# Tuning a minibinder against a glyoxalase-like protein

The target is a glyoxalase-like domain-containing protein from Bacillota.

Target sequence: MEIEELDHFVIVTENLEACLHFYCDILKMKHGMNGQQHYLIFGTHKINIHTFPGEFEPSAKYAGYGTNDFCLITTDDLENVKNVLQESKVAIIQDVCAKVGARGPMHSLYVYDPDGNLVEIAQYDEE

Starting minibinder: GILLENVDLDVDEVMKKGKKELEKYKKSKKKKPLVFLISRKSENPEEDLKKAKKLAKEIKKRLEKLGLKVLQSVALFSEENGKIYVFFLLKKKQ

Computed backbone of the complex, before any changes:
């Protein structure tokens, strides 16, 4: 058996409007719907959105707000990303710093989304 | 939840079409929130979104008159679906 890649994951929001503002208006992801389930599309990946814990079954055993910690990769200059976030009044939790991702060295900054999920925004270093 | 597809952005039509299912929820023993979702295809999203935001405020008032608590309300456009959505998360009053 071979797992090839992460296709999608779920976040739970208690404020859908703020959630969509953060991911779509600020981070420029696209909103879609599968029936009554909201989702976000970015690159070749998807994030499903639940508007309360257990809205759709099966769900995570301990589904809740602010329980996710994940990294998003961008090719944009992180200082420009930081300026956009600050103009949108998103606090920078940790300023640009060196990190190591799955493919090697990168630089990252960290913010919270509206539900308290930790969102790392990173750019891989040039080879 | 309740999904009303291809509905005019009109308060009376939305409430008329949703009334039966909203009353069913009120009478039920269900404790979970109810999603009430309206969708409509849109070729002029900017203008239609403005109408949808007004509609959302008016529907919220009607839902509250029916004895439902509106936990969330959002009007939005989905590029992936080419549709305007008006979303409500509802709960029965205690």
């Amino acid at each position: 058996m071979e797992i090839e890649e992460l296709d999608h994951f779920v976040i739970v929001t208690e404020n859908l409007e703020a959630c969509l503002h953060f991911y779509c208006d600020i981070l420029k992801m696209k909103h879609g719907m599968n029936g009554q389930q909201h989702y976000l599309i970015f690159g070749t990946h998807k994030i499903n959105i639940h508007t309360f814990p257990g809205e759709f079954e099966p769900s995570a055993k301990y589904a809740g707000y602010g329980t996710n910690d994940f990294c998003l990769i961008t090719t944009d200059d992180l200082e420009n990303v930081k300026n956009v976030l600050q103009e949108s009044k998103v606090a920078i939790i940790q300023d640009v710093c060196a990190k190591v991702g799955a493919r090697g060295p990168m630089h990252s900054l960290y913010v919270y989304d509206p539900d308290g999920n930790l969102v790392e925004i990173a750019q891989y270093d040039e080879e | 939840g309740i999904l009303l597809e291809n509905v005019d952005l009109d308060v009376d039509e939305v409430m008329k079409k949703g009334k039966k299912e909203l009353e069913k929820y009120k009478k039920s023993k269900k404790k979970k929130p109810l999603v009430f979702l309206i969708s409509r295809k849109s070729e002029n999203p900017e203008e239609d979104l403005k109408k949808a935001k007004k509609l959302a405020k008016e529907i919220k008032k009607r839902l509250e008159k029916l004895g439902l608590k509106v936990l969330q309300s959002v009007a939005l456009f989905s590029e992936e679906n080419g549709k305007i959505y008006v979303f409500f998360l509802l709960k029965k009053k205690q």

Every structure here, and every verdict on whether a substitution helps, hurts or changes nothing, is computed rather than measured.

## The binder's third and fourth strands

The first trial is L76I, and against the starting design it is predicted to bind more strongly. The leucine, on the binder's third strand, rests against target H31. Isoleucine keeps that contact and also reaches target L20, while binder E80 loses touch with H31. The two side chains are the same size, so the gain probably comes from shape: isoleucine branches closer to the backbone, which suits a strand and may fit this patch more snugly. The L76I design becomes the parent, the sequence on which new substitutions are made.

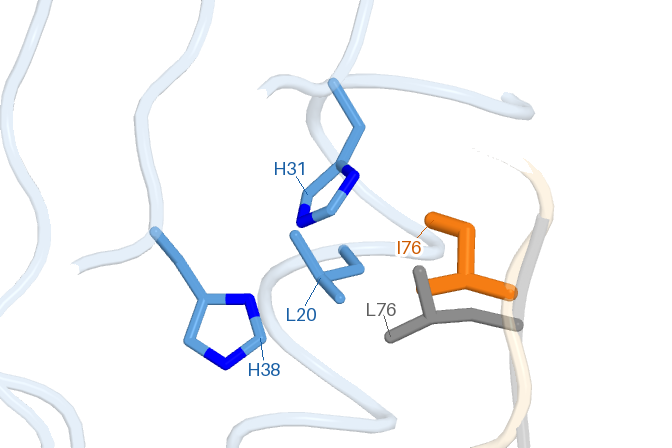
L76I beside target L20, H31 and H38, with the old side chain in gray, the new one in orange and the target's residues in blue. Here and below, any dashes link polar atoms that lie close in one sampled model; only those that persist from model to model count as bonds in the text.

Q72M, on the same strand, brings a large loss of predicted affinity. In the parent, the glutamine lies against target E14 and N15 and hydrogen-bonds to the backbone of L16 and T51. Methionine has a similar reach but lacks the amide for those bonds. The variant cannot be placed reliably on the target, so this explanation is an inference from the parent alone. Q72 stays.

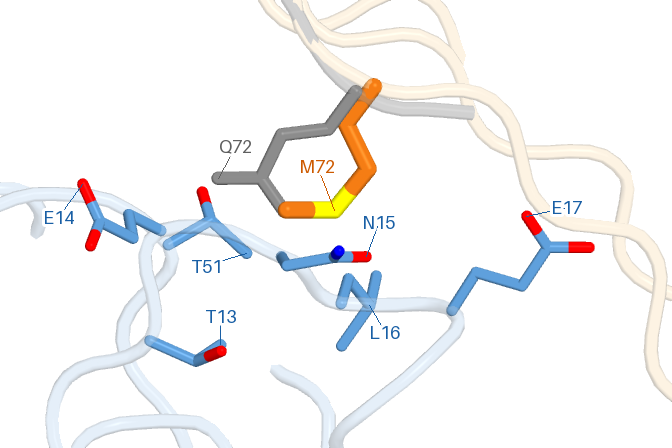
Q72M laid onto the parent's pose, among target T13 to E17 and T51.

S78T+L89I is likely a major setback. On the third strand, threonine still touches target H31 but loses the serine's hydrogen bond to that residue's backbone. On the fourth, isoleucine keeps the leucine's contact with target F52 and adds T51. Binder E80 also trades its contact with target G32 for a hydrogen bond to Y39. The lost backbone bond is a plausible cause, though the trial cannot separate the two substitutions. Neither is kept.

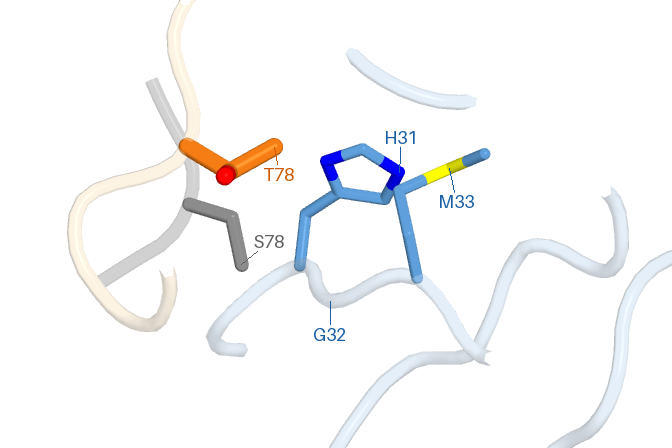
S78T next to target H31, G32 and M33.

For F87L, on the fourth strand, the computed result is much weaker binding. The parent's phenylalanine sits against target L16 and T51, whereas the variant has no dependable bound structure. Leucine is also hydrophobic, which suggests that this spot needs the size or flat face of the ring as well. The parent keeps F87.

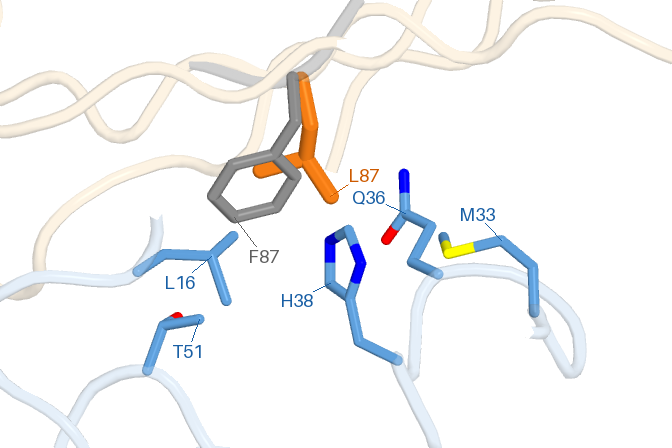
F87L overlaid on the parent's pose, with target L16, M33, Q36, H38 and T51.

## The hairpin loop and the strands it joins

Under N81D, the interface is expected to become far weaker. Binder N81 sits in the loop between the third and fourth strands and hydrogen-bonds to the backbone of target M33. Aspartate has almost the same shape but carries a negative charge, which may be unwelcome right after the binder's own E79 and E80. How the variant would dock is uncertain, so that remains a guess, and the substitution is dropped.

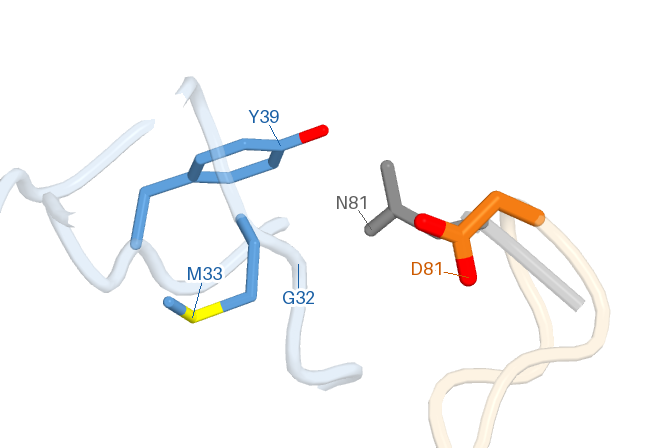
N81D placed on the parent's pose, near target G32, M33 and Y39.

Compared with the parent, E58K+F87Q is predicted to be weaker. Position 58, on the binder's second helix, makes no lasting contact with the target as either residue. At position 87, glutamine gives up the ring's contacts with target L16 and T51, and instead touches and hydrogen-bonds to H38. Elsewhere, binder E80 and N81 gain contacts with target H31 and M33, respectively, but binder V35 leaves target Q36 and binder Q72 loses its bond to the L16 backbone. A new polar bond may be poor payment for lost hydrophobic packing, although E58K could contribute too. The parent is unchanged.

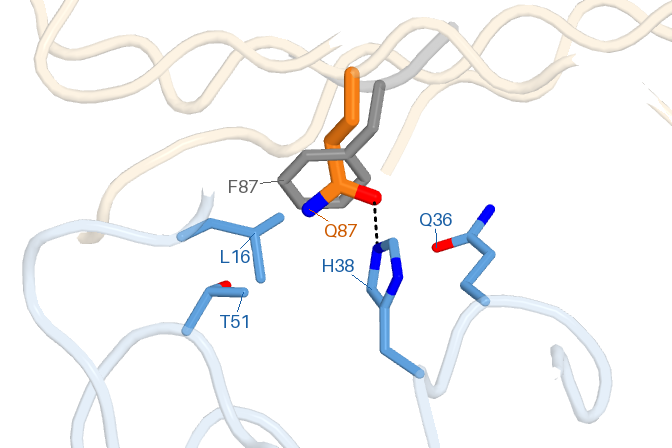
F87Q among target L16, Q36, H38 and T51.

S78N+E80D leads to a steep drop in predicted affinity. In the parent, S78 nestles against target H31 and bonds to its backbone, while E80 touches target G32. The variant gives no trustworthy pose to compare. Asparagine may be too large for the serine's place, or aspartate too short for the glutamate's, and both are set aside.

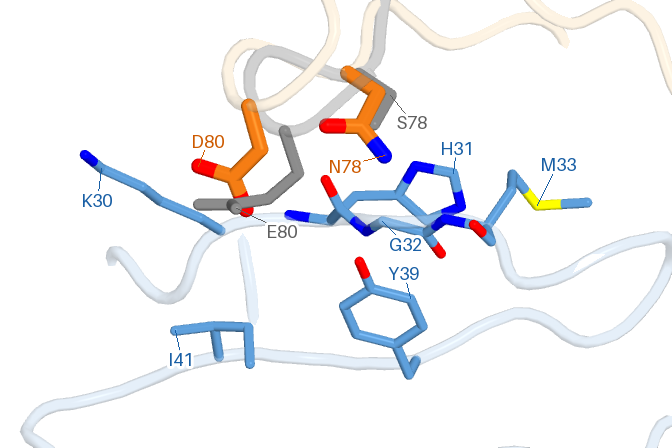
S78N+E80D laid onto the parent's pose, with target K30 to M33, Y39 and I41.

S73I, on the third strand, is likely a large step backward. The serine only grazes target E17, and the variant's position on the target is unresolved. The contacts do not explain a loss this large. S73 remains.

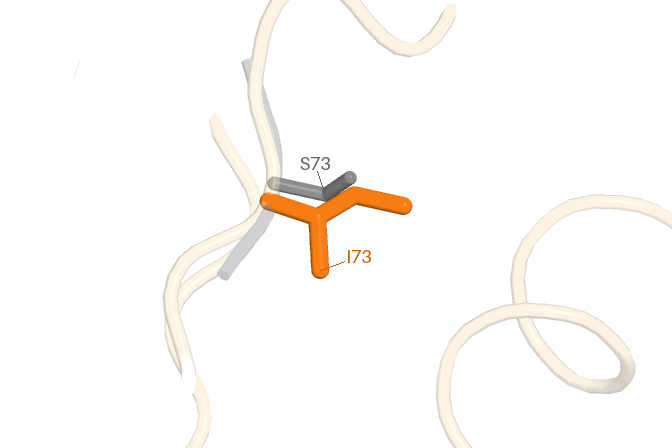
S73I on the parent's pose, with no target residue close enough to be drawn.

Computed binding for I76F is far weaker. The parent's isoleucine fits against target L20 and H31, while the phenylalanine variant finds no convincing placement. A rigid aromatic ring is probably too bulky for a site that suits a compact, branched side chain. Isoleucine stays.

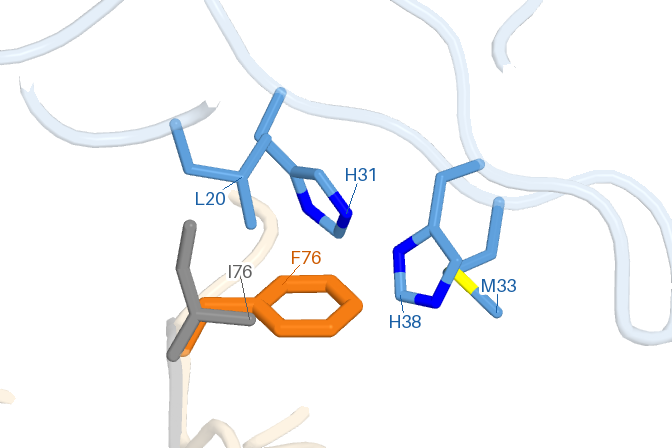
I76F overlaid on the parent's pose, beside target L20, H31, M33 and H38.

## The loops facing the target

With P33M+E80P, the modelled interface becomes much weaker. Binder P33 leans on target F52, and binder E80, in a different loop, touches target G32. The variant's contacts cannot be read with confidence. Proline restricts the backbone, so removing one and adding another could reshape either loop, and the blame cannot be assigned. Neither substitution carries forward.

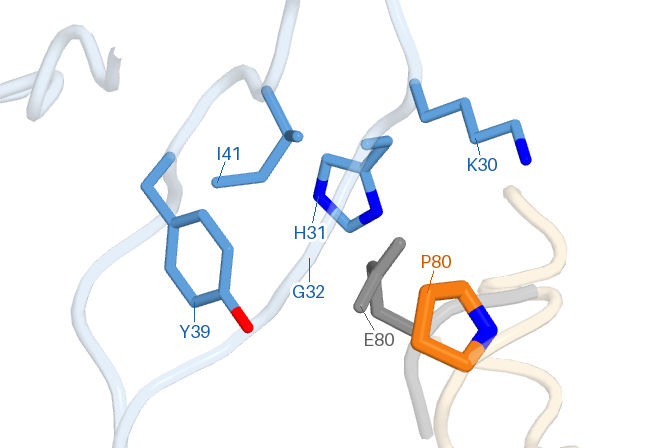
E80P placed on the parent's pose, near target K30, H31, G32, Y39 and I41.

Set against the parent, E79K is predicted to be far weaker. Binder E79 forms a salt bridge with target K30, and lysine would turn that attraction into a meeting of two positive charges. Repulsion is a reasonable inference, though there is no reliable structure of the bound variant to show it. The parent stands.

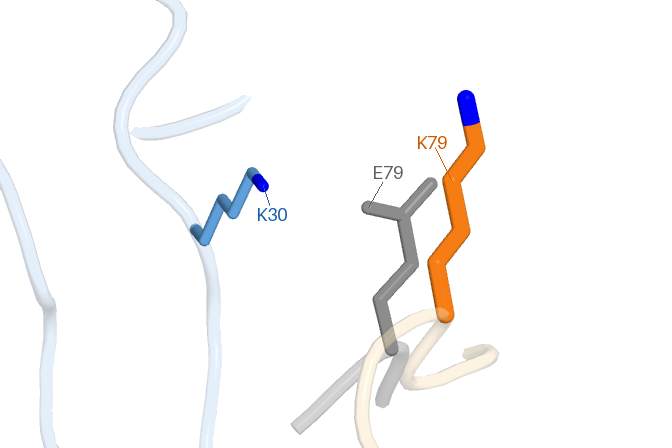
E79K laid onto the parent's pose, with target K30.

The variant E79P+E80D shows a large predicted loss of affinity. The parent's glutamates pair with target K30 and touch G32, respectively, and the variant has no well-defined binding mode. Proline cannot make the salt bridge and may distort the loop, while aspartate shortens the reach of position 80. Either could matter, and the pair is discarded.

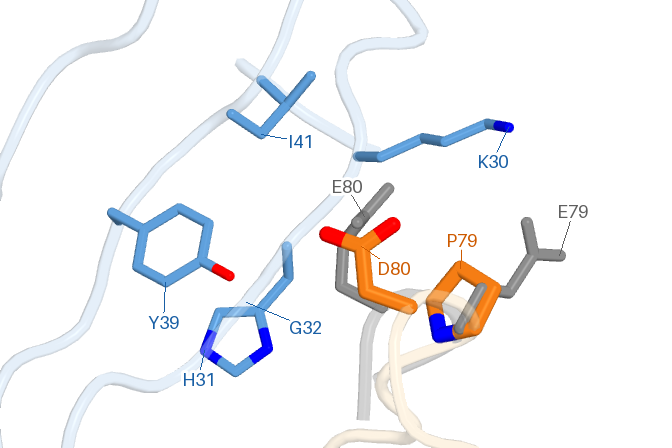
E79P+E80D on the parent's pose, beside target K30, H31, G32, Y39 and I41.

E79Q is likely a severe setback. Glutamine preserves the glutamate's size and much of its shape, yet the salt bridge to target K30 disappears and no stable contact replaces it. Because so little else changes, the negative charge itself appears to be what counts. E79 is retained.

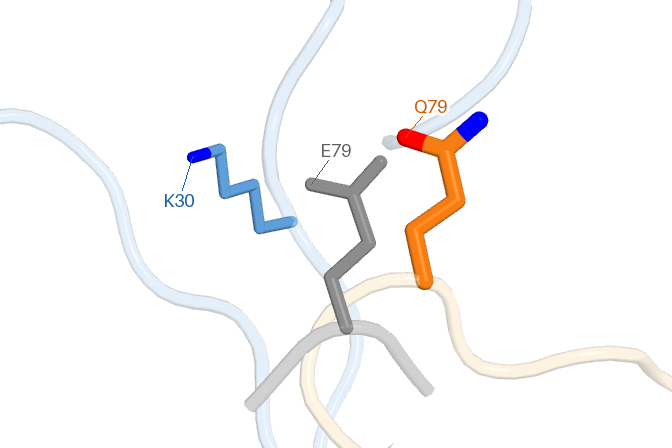
E79Q shown with target K30.

## Across the binding face of the sheet

For I76M, the computation gives weaker binding. Methionine keeps the isoleucine's contacts with target L20 and H31 and extends to H38. Binder E80 and N81 pick up contacts with target H31 and M33, respectively, while binder V35 loses target Q36. Touching more residues need not mean a better fit: a flexible methionine may cost more to hold in place than isoleucine, and it favors a strand less. The parent keeps I76.

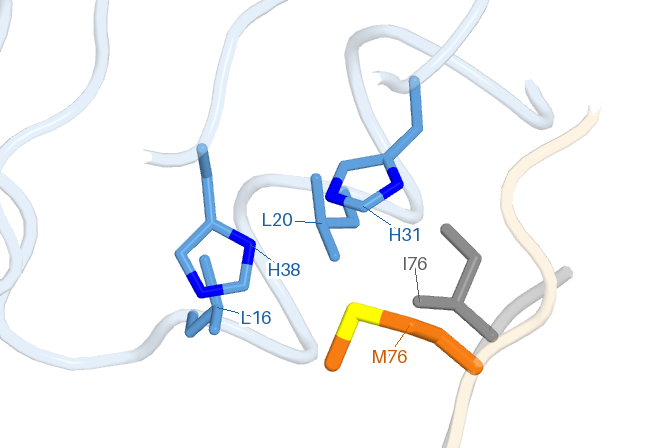
I76M among target L16, L20, H31 and H38.

Under R40K+N81M, the interface is predicted to become stronger. Position 40, on the binder's second strand, has no persistent target contact before or after. In the loop, methionine gives up the asparagine's hydrogen bond to the backbone of target M33 and settles against G32, which binder E80 no longer touches. Glycine leaves the target's backbone exposed, and a nonpolar side chain may cover it well. Still, neither substitution is tried alone, so the credit belongs to the pair. This design becomes the parent.

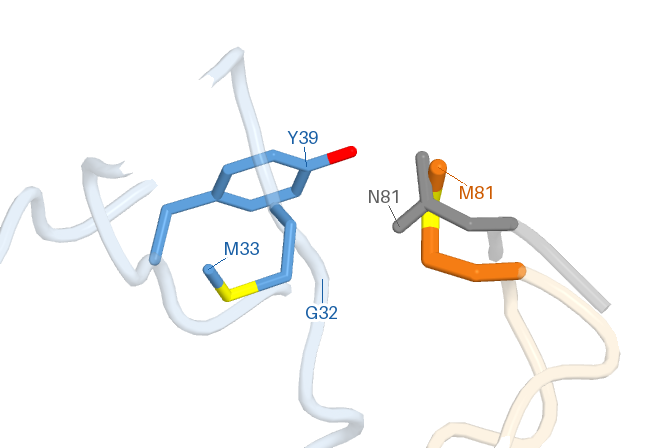
N81M next to target G32, M33 and Y39.

Relative to this new parent, F87M is predicted to bind far more weakly. The phenylalanine now contacts target L16, H38 and T51, and methionine holds on to L16 and T51 but misses H38. Together with the leucine and glutamine variants, this suggests that the broad aromatic ring spans the patch in a way slimmer side chains cannot. F87 stays.

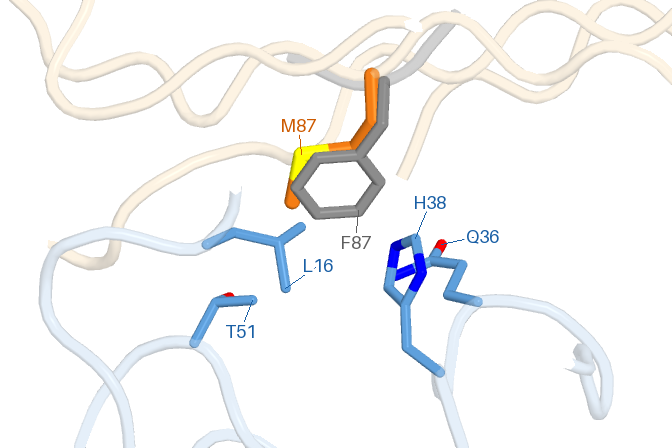
F87M with target L16, Q36, H38 and T51.

S73P produces a sharp fall in predicted affinity. Both serine and proline only brush target E17, but their neighbors shift. Binder Q72 gains a hydrogen bond to the backbone of target N15 and a contact with L16, while binder V74 loses target L20. Proline lacks a backbone NH and may distort the strand. Since isoleucine also fares badly here, the small serine may serve the binder's own structure, and it is kept.

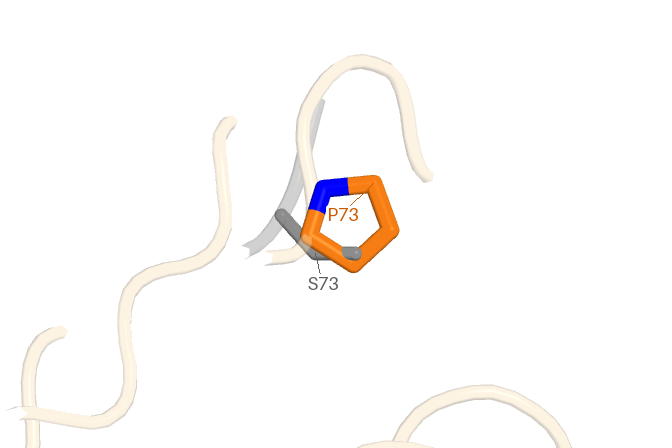
S73P, with no target residue near enough to appear.

Q72R+V74M is likely a substantial setback. The parent's Q72 hydrogen-bonds to the backbone of target T13, L16 and T51 and touches E14. Arginine instead bonds to the E14 backbone and lies against N15. Methionine at position 74 keeps the valine's contacts with target L16, E17 and L20.

The changes spread further: binder L3, K32 and E80 gain contacts with target Q36, F52 and G32, respectively, while binder V35, L37 and S78 lose their packing against Q36, M33 and H31. Losing the glutamine's bonds is a cause consistent with Q72M, though the longer side chain at 74 may share the blame. The pair is not adopted.

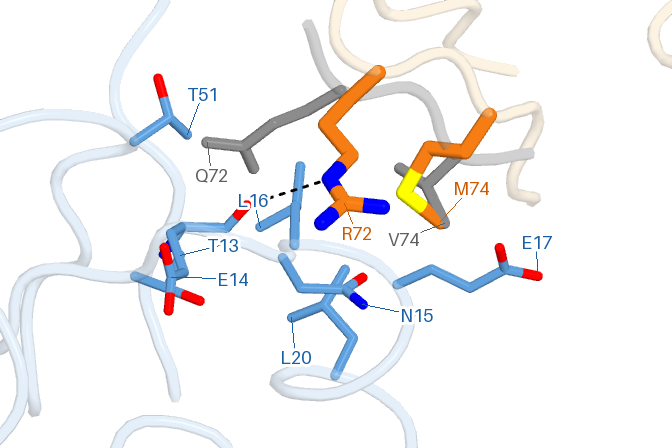
Q72R+V74M among target T13 to E17, L20 and T51.

## The whole interface

The best design carries R40K+L76I+N81M. It is predicted to bind far better than the starting design, and its interface is modelled with confidence.

Final sequence: GILLENVDLDVDEVMKKGKKELEKYKKSKKKKPLVFLISKKSENPEEDLKKAKKLAKEIKKRLEKLGLKVLQSVAIFSEEMGKIYVFFLLKKKQ

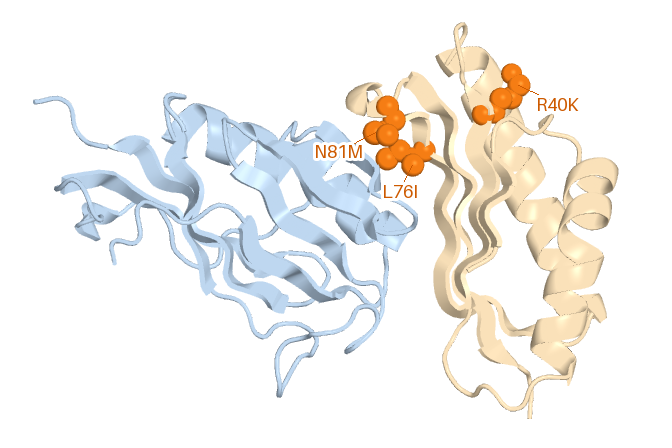
The final complex, with the target in pale blue, the binder in pale orange and the side chains of R40K, L76I and N81M as orange spheres.

The predictions favor a binder that presents a closely fitted hydrophobic sheet. Binder V74 and a compact, branched isoleucine at 76 cover the target surface formed by L16, E17, L20 and H31, and an aromatic ring at 87 spans target L16, H38 and T51. Around them, binder P33 and L89 meet target F52, binder L37 and Y85 meet target M33, and binder V35 meets target Q36, though no trial isolates these supporting positions.

They also favor specific polar anchors: glutamine at 72 for the backbone of target T13, L16 and T51, a negative charge at 79 to complement target K30, and probably a small serine at 78 for target H31. At 81, methionine against target G32 is favored, at least when paired with lysine at 40.

The changes to avoid, by these predictions, are longer or bulkier side chains at 76, loss of the ring at 87, the amide at 72 or the charge at 79, aspartate at 81, and isoleucine or proline at 73. Every variant that replaces E80 also fares poorly, but always in company with another substitution. Throughout, extra contacts seem to count for less than keeping the hydrophobic fit and the polar anchors intact.